Minibinder variants against a BolA family transcriptional regulator

The surface covered on this BolA family transcriptional regulator from Gammaproteobacteria consisted of a helical face and a neighboring strand, where exposed hydrophobic side chains lay among glutamines and serines. The binder was a helical protein of 93 residues. All structures and binding effects described here were computed, not measured.

Target sequence: METTDVISRIEQALSNGEGAVTDGTVVEVSGADCNFTTQVISTAFDGLRPVQRQQKVLSAFSDVLSDGRLHALSIEAFTPGEWEARSTSSLTQLS

Starting binder sequence: SEGARIGDEVVDFLKKVVPKKEMKKNEPSLRSLAAGAAEAGYAKKLKKALKAKDAEDVATTILNYVNDNNVDHPKLLTFLNIIKIIAEAKKNS

Predicted complex (target, then binder):
Amino acid sequence: METTDVISRIEQALSNGEGAVTDGTVVEVSGADCNFTTQVISTAFDGLRPVQRQQKVLSAFSDVLSDGRLHALSIEAFTPGEWEARSTSSLTQLS
Amino acid sequence: SEGARIGDEVVDFLKKVVPKKEMKKNEPSLRSLAAGAAEAGYAKKLKKALKAKDAEDVATTILNYVNDNNVDHPKLLTFLNIIKIIAEAKKNS
């Protein structure tokens, strides 16, 4: 599989069913072939627990996981607020 | 401890079901998480799934523990969900 395929599937999984990517969605993909690492930032994860976030993304890959085109997909899923809080807490204090 | 034994049994069972490369990457984390699930009250469900040799049910039980306790281990959660998808596909083939 190509990284462009991985990105497209993640964006589709996080769309609201009309093909529009959710505003504020950022997808970073690294890896190659059948092993990929992703960081996904999206408002689509609001209110979802970590397992639910994983399942939401992986639902778009069930065919390639079943037929062996994809062996491993690491997913780190954040809301935009969580992502900004991580960066702030590591470098500066919030007031 | 019983939790540790269940963790070992989960690892030993899933070694038979998943590719060795993927299992090697996740084995220590999986062992620890399965032991934690057993000690948190999921031991009976895990033992039942292991007795039935039902890889989907083993993965689902651990995922339920993770969801109920808000555990955040993205790499291991991905691994468990992949096991569930593969096991479900085998049931339907």
């Amino acid at each position: 599989m190509e990284t462009t395929d991985v990105i497209s599937r993640i964006e589709q999984a996080l769309s609201n069913g009309e093909g529009a990517v959710t505003d504020g969605t950022v997808v970073e993909v690294s890896g190659a072939d059948c092993n990929f690492t992703t960081q996904v930032i999206s408002t689509a994860f609001d209110g979802l627990r970590p397992v639910q976030r994983q399942q939401k993304v992986l639902s778009a890959f069930s065919d390639v996981l079943s037929d062996g085109r994809l062996h491993a997909l690491s997913i780190e899923a954040f809301t935009p607020g969580e992502w900004e809080a991580r960066s702030t807490s590591s470098l500066t204090q919030l007031s | 401890s019983e939790g540790a034994r269940i963790g070992d049994e989960v690892v030993d069972f899933l070694k038979k079901v998943v590719p060795k490369k993927e299992m090697k990457k996740n084995e220590p984390s999986l062992r620890s998480l399965a032991a934690g699930a057993a000690e948190a009250g999921y031991a009976k469900k895990l033992k039942k799934a292991l007795k039935a040799k039902d890889a989907e049910d083993v993965a689902t039980t651990i995922l339920n523990y993770v969801n109920d306790n808000n555990v955040d281990h993205p790499k291991l959660l991905t691994f468990l969900n992949i096991i569930k998808i593969i096991a479900e596909a085998k049931k339907n083939s």

Each step made substitutions in the current lead, meaning the best binder so far, beginning with this starting design.

The first step, p.Asp72Phe, changed a binder loop residue that rested on target Pro50. With phenylalanine swapped in, the binder ended up weaker in prediction. No reliable bound arrangement emerged, so contacts could not explain the loss.

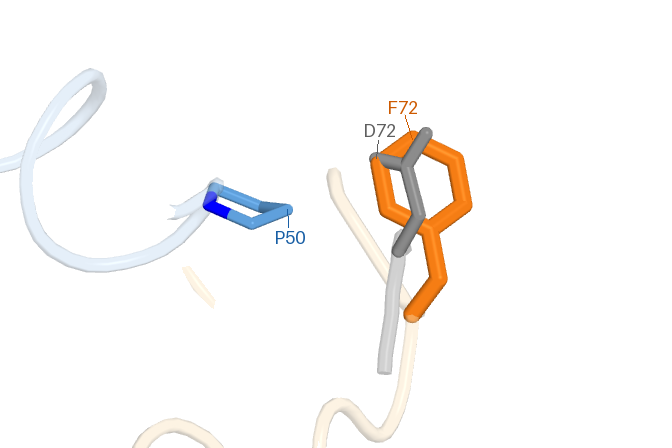
Binder p.Asp72Phe beside target Pro50, with the old side chain gray, the new one orange and the target blue. These views use one predicted model apiece and draw its polar contacts as dashes; the text counts only contacts that most of the models share.

In p.Asn70Tyr + p.Asp72Trp + p.Asn81His, the old loop residues lay by target Arg49 and Pro50, while Asn81 in helix 5 hydrogen-bonded to target Gln55 and touched Leu58. The variant was predicted to bind less favorably than the current lead. It could not be placed with confidence, perhaps because the three rings were too bulky.

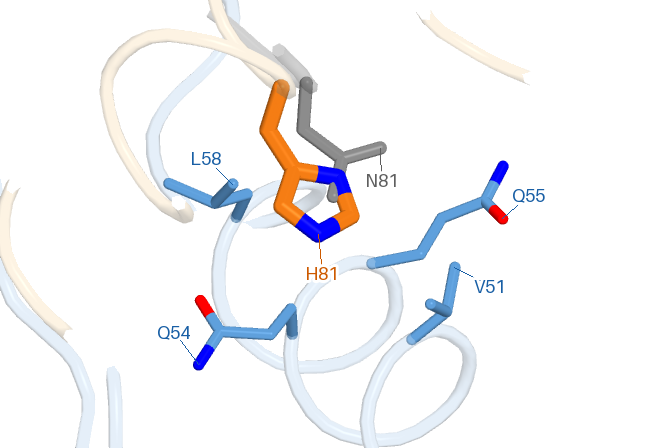
Binder p.Asn81His with target Val51, Gln54, Gln55 and Leu58.

Before p.Leu63Trp + p.Thr78Val + p.Ala89Leu, Leu63 touched target Val51 and Ala89 grazed Ser66. Thr78 lay against target Leu58 and Leu73, hydrogen-bonding to Gln54 and the Leu73 backbone. The combination produced looser predicted binding. The complex was uncertain, and losing the threonine hydroxyl was only one possible cause.

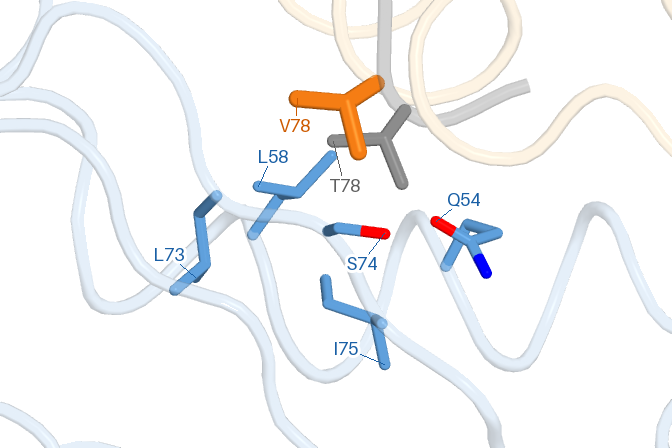
Binder p.Thr78Val with target Gln54, Leu58 and Leu73.

The substitution p.Asn67Asp replaced a helix 4 residue that touched target Val51 and made a backbone hydrogen bond with Arg49. Binding was expected to be about on par with the current lead, which was retained. Aspartate formed a salt bridge with Arg49, but the former contacts and binder Asp72's packing on Pro50 disappeared, plausibly offsetting it.

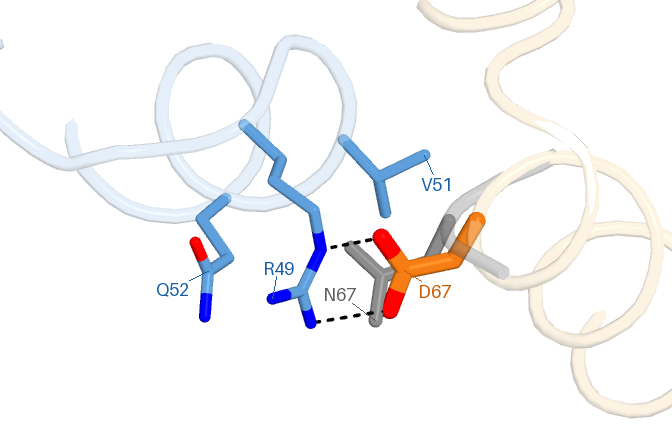
Binder p.Asn67Asp with target Arg49, Val51 and Gln52.

The step p.Asp68Tyr + p.Val71Leu + p.Ala89Asn altered residues that only brushed target Arg49, Pro50 and Ser66, respectively. The modelled variant ended up binding much like the current lead and was not kept. Asn89 hydrogen-bonded to target Ser62 and Ser66, while the other two stayed marginal. Such bonds at a rim may do little more than replace bonds to water.

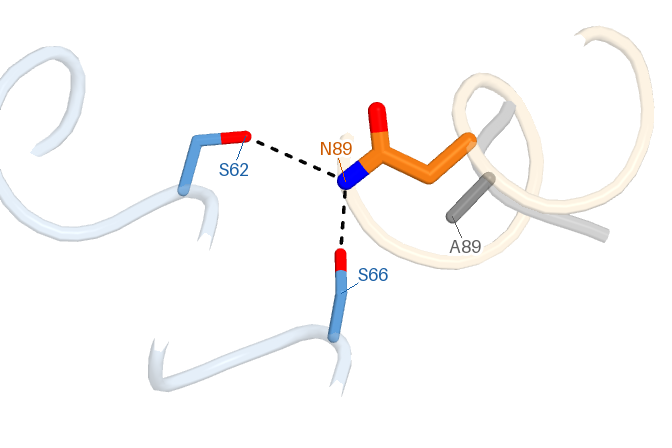
Binder p.Ala89Asn with target Ser62 and Ser66.

Next came p.Leu77Val + p.Thr78Ser + p.Asn81Val in helix 5. Leu77 had covered target Pro50, Val51 and Gln54, Thr78 had bonded to Gln54 and Leu73, and Asn81 to Gln55. In the modelled complex, this variant bound far more favorably and became the current lead. Val77 kept Val51 and Gln54, and Ser78 bonded to Gln54 and the Ile75 backbone. Val81 nestled against target Gln54, Gln55 and Leu58, and binder Ile82 and Ile85 now reached Leu58 too. Smaller side chains may have seated the helix better, although no substitution was tested alone.

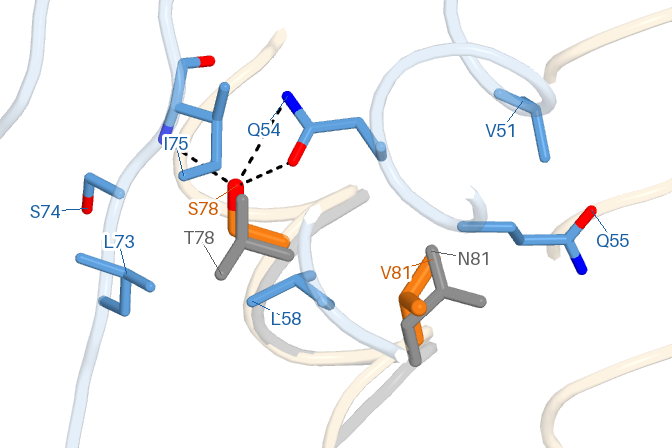
Binder p.Thr78Ser + p.Asn81Val with target Gln54, Gln55, Leu58 and Ile75.

In p.Lys25Leu + p.Asn67Glu + p.Ile85Phe, Lys25 had no lasting contact, Asn67 had bonded to target Arg49, and Ile85 had touched Leu58, Ser62 and Leu65. Compared with the current lead, the set produced looser computed binding. Leu25 stayed unengaged, and Glu67 contacted Arg49 and Val51. Phe85 traded Leu65 for Ser59, possibly giving up useful hydrophobic packing.

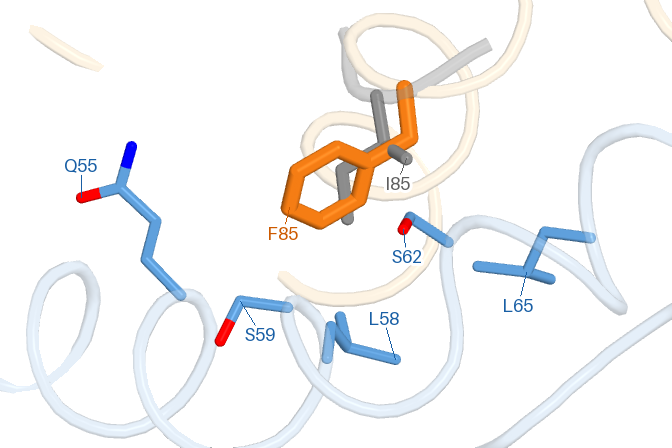
Binder p.Ile85Phe with target Leu58, Ser59, Ser62 and Leu65.

The step p.Lys25Thr + p.Ser78Ile + p.Ile82Phe changed that same lysine, the serine bonded to target Gln54 and Ile75, and an isoleucine against target Leu58, Leu65 and Ala72. Far weaker binding was predicted. No dependable complex resulted, and crowding beside the target strand was a plausible cause.

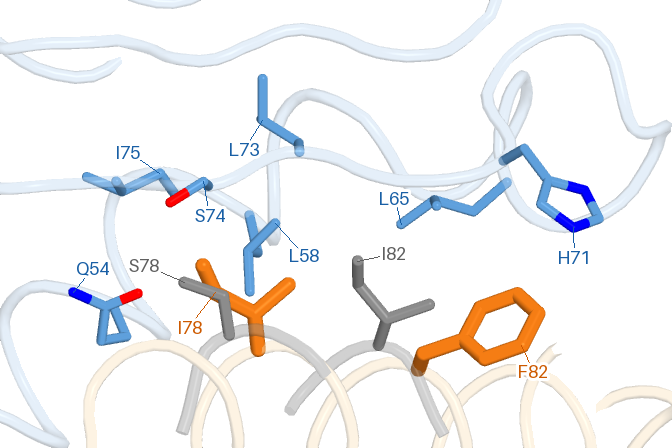
Binder p.Ser78Ile + p.Ile82Phe with target Gln54, Leu58, Leu65 and Ile75.

On its own, p.Ile85Arg replaced the side chain spanning target Leu58, Ser62 and Leu65. The binder ended up far weaker in prediction. Its placement was unresolved, but a long, charged side chain probably suited the two leucines poorly.

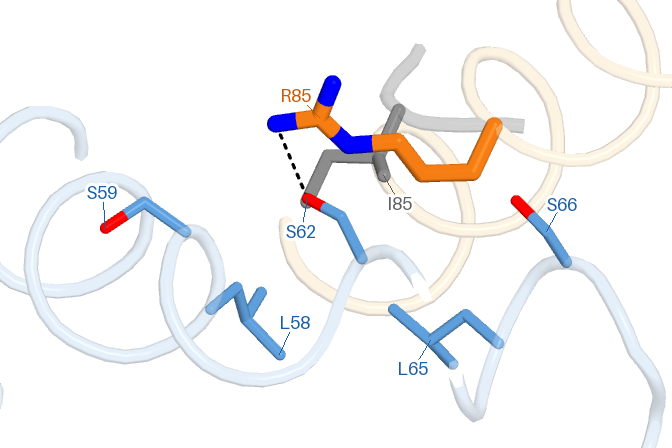
Binder p.Ile85Arg with target Leu58, Ser62 and Leu65.

Before p.Glu22Tyr + p.Asn67Glu + p.Val77His, Glu22 skimmed target Asn35, His71 and Ala72, Asn67 engaged Arg49, and Val77 sat on Val51 and Gln54. The variant was computed to bind far less favorably. Yet Tyr22 packed against target Leu65, His71 and Ala72 and bonded to the Leu70 backbone, Glu67 contacted Arg49 and Val51, and His77 kept valine's partners. These contacts did not explain the loss, though burying a polar ring at position 77 might have been costly.

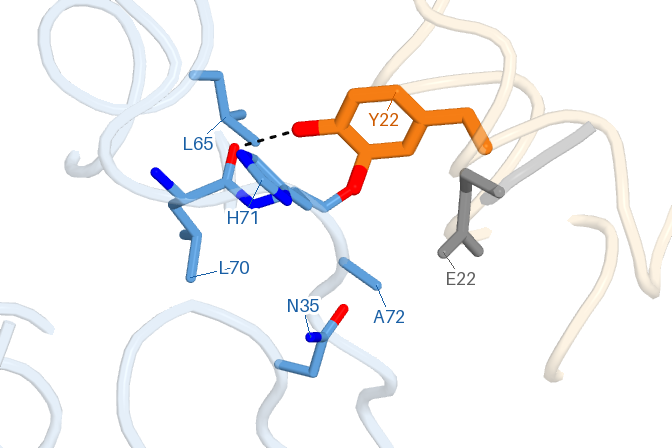
Binder p.Glu22Tyr with target Leu65, Leu70, His71 and Ala72.

With p.Leu63Glu + p.Asn67Ile + p.Lys84Ala, the outgoing residues had touched target Val51, Arg49 and, faintly, Gln55, respectively. The set produced far looser predicted binding. The model gave no trustworthy arrangement, and a charge beside hydrophobic Val51 was one candidate explanation.

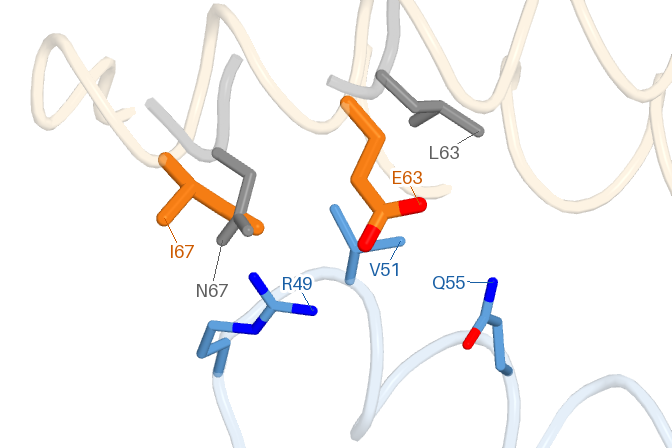
Binder p.Leu63Glu + p.Asn67Ile with target Arg49, Val51 and Gln55.

In p.Lys21Tyr + p.Ser78Lys + p.Val81Gln, Lys21 had grazed target Asn35, Ser78 had bonded to Gln54 and Ile75, and Val81 had met Gln54, Gln55 and Leu58. The variant was expected to bind far more weakly than the current lead. It found no convincing position, perhaps because long side chains at 78 and 81 held helix 5 away.

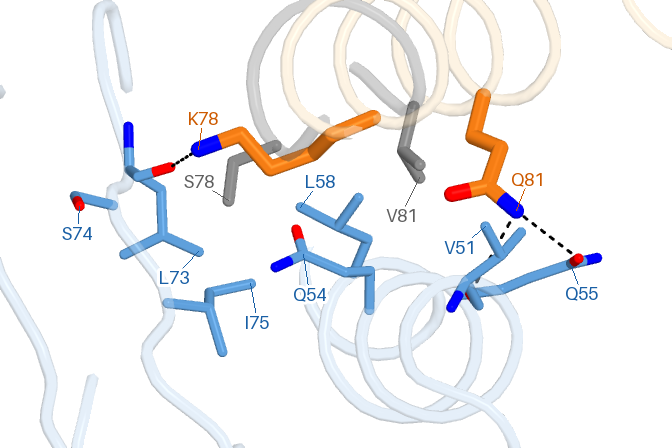
Binder p.Ser78Lys + p.Val81Gln with target Gln54, Gln55, Leu58 and Ile75.

The step p.Pro74Ser + p.Ile82Val + p.Lys84Gly trimmed the isoleucine on target Leu58, Leu65 and Ala72, along with a proline brushing Gln54 and Ile75 and a lysine brushing Gln55. The modelled binder ended up far weaker. Ser74 only skimmed Gln54, Val82 lost Ala72, Gly84 made no lasting contact, and Ser78 lost its bond to Ile75. Glycine may also have destabilized the helix.

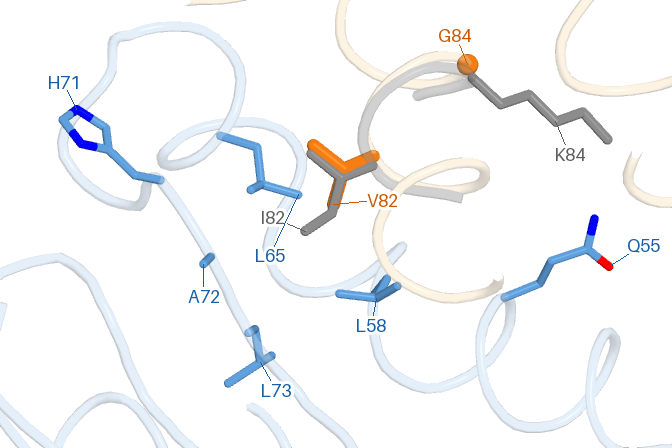
Binder p.Ile82Val + p.Lys84Gly with target Gln55, Leu58, Leu65 and Ala72.

The substitution p.Val66Ala shortened a helix 4 side chain resting on target Val51. The variant was predicted to bind far more favorably and became the current lead. Ala66 scarcely reached Val51, and binder Leu63 lost that contact. Asp72 regained target Pro50, while Ser78 exchanged its hydrogen bonds for one to the Leu73 backbone. Removing bulk may have let the binder settle more comfortably.

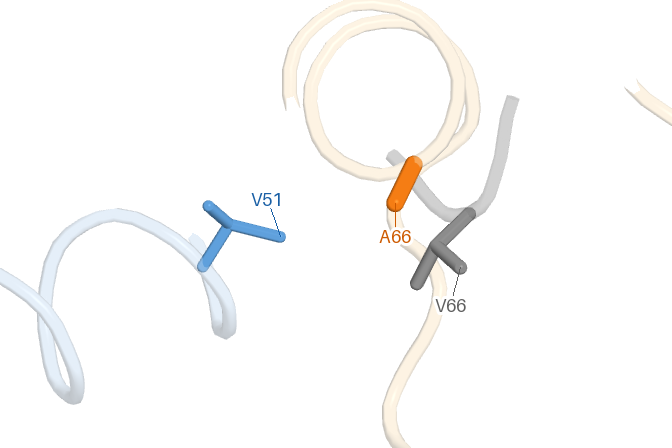
Binder p.Val66Ala with target Val51.

Before p.Asp72Tyr + p.Ser78Trp + p.Ile82Val, Asp72 touched target Pro50, Ser78 bonded to Leu73, and Ile82 met Leu58, Leu65 and Ala72. The combination produced far looser computed binding. No reliable complex emerged, consistent with limited room at position 78, although the other substitutions could have contributed.

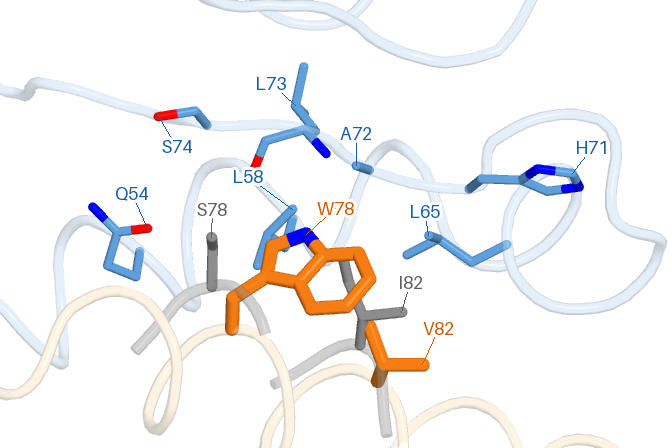
Binder p.Ser78Trp + p.Ile82Val with target Leu58, Leu65, Ala72 and Leu73.

In p.Asn70Glu + p.Lys75Arg + p.Ile82Phe, Asn70 had lightly touched target Arg49 and Pro50, Lys75 had grazed Ser74, and Ile82 had the partners just described. Weaker binding was predicted. Glu70 gained a salt bridge to Arg49 and Arg75 stayed marginal, but Phe82 kept only Leu65. Binder Val81, Ile85 and Ile86 also lost packing, suggesting that the ring wedged helix 5 outward.

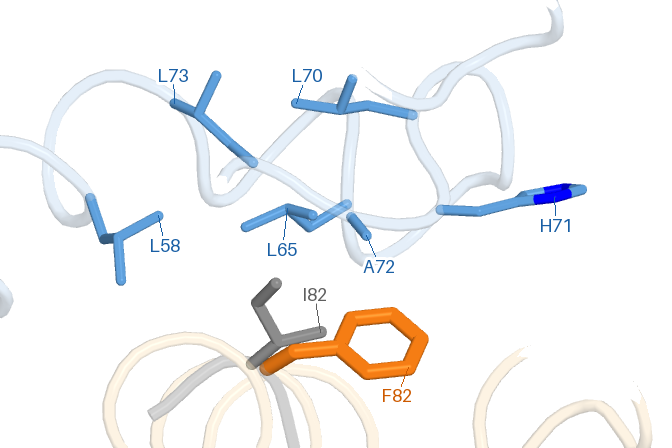
Binder p.Ile82Phe with target Leu58, Leu65 and Ala72.

The step p.His73Glu + p.Val77Leu + p.Ile82Thr changed a loop histidine with no steady partner, the valine on target Val51 and Gln54, and the isoleucine on Leu58, Leu65 and Ala72. The binder ended up stronger in prediction and became the current lead. Glu73 stayed unengaged, the restored Leu77 added Pro50, and Thr82 kept only Leu65. Binder Glu22, Leu63 and Pro74 gained target Ala72, Val51 and Glu76, respectively, while Ser78 lost its Leu73 bond. Leucine's reach may have helped, but its share was not isolated.

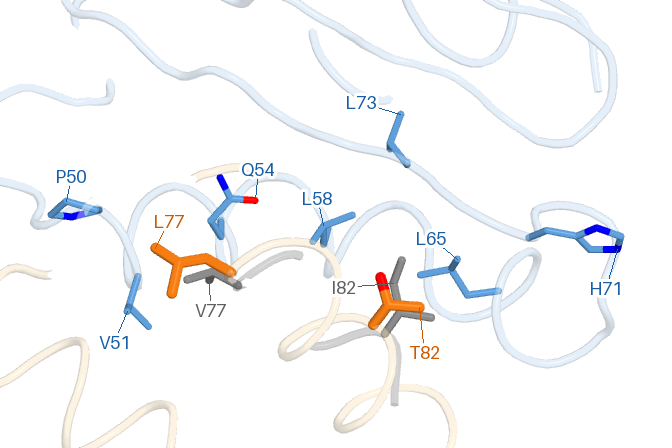
Binder p.Val77Leu + p.Ile82Thr with target Pro50, Val51, Gln54 and Leu65.

With p.Glu22Asp + p.Ala66Tyr + p.Leu77Asp, Glu22 had rested on target Ala72, Ala66 had skimmed Val51, and Leu77 had covered Pro50, Val51 and Gln54. The variant was expected to bind far less favorably. Asp22 merely brushed His71, Tyr66 found no steady partner, and Asp77 kept only Gln54. Binder Asp72, Pro74 and Ser78 lost contacts too. Charge at 77 and bulk at 66 were both plausible causes.

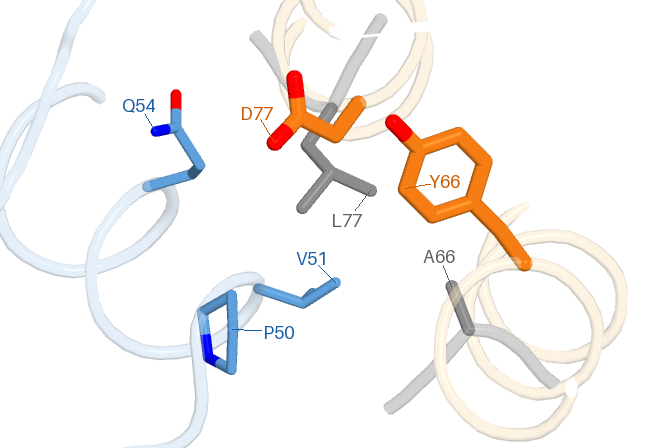
Binder p.Ala66Tyr + p.Leu77Asp with target Pro50, Val51 and Gln54.

The best design overall carried p.Val66Ala + p.His73Glu + p.Thr78Ser + p.Asn81Val + p.Ile82Thr, with position 77 back at leucine. It had a confidently modelled interface and was predicted to bind far better than the start.

Final binder sequence: SEGARIGDEVVDFLKKVVPKKEMKKNEPSLRSLAAGAAEAGYAKKLKKALKAKDAEDVATTILNYANDNNVDEPKLLSFLVTIKIIAEAKKNS

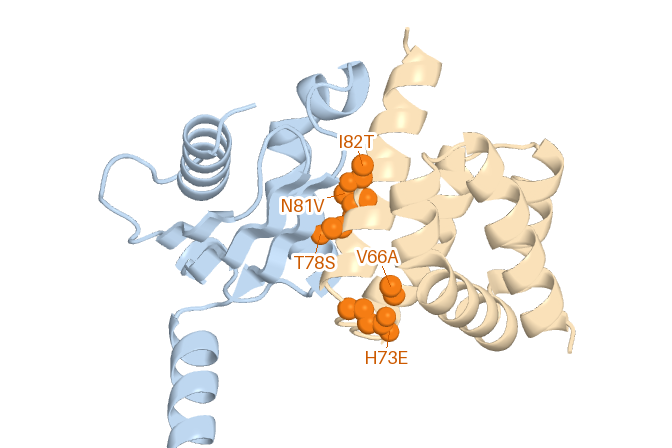
The final complex, with the target pale blue, the binder pale orange and side chains that differ from the start as orange spheres.

The predictions favored an interface carried by binder helix 5. They preferred aliphatic side chains at three positions: Leu77 over target Pro50 and Val51, Val81 against Gln55 and Leu58, and Ile85 across Leu58, Ser62 and Leu65. A small hydroxyl residue at 78 could bond to target Gln54 and the strand backbone, while threonine or isoleucine at 82 joined Ile86 against target Leu65. In helix 4, alanine was strongly favored over valine at 66, with Leu63 and Asn67 covering target Val51.

The predictions disfavored arginine at 85 and phenylalanine at 72, each tested alone. Evidence from combinations also argued against bulk at 78 or 82, polar residues at 77 or 81, and glycine within helix 5. Variants that added salt bridges or hydrogen bonds at the rim showed no net predicted gain.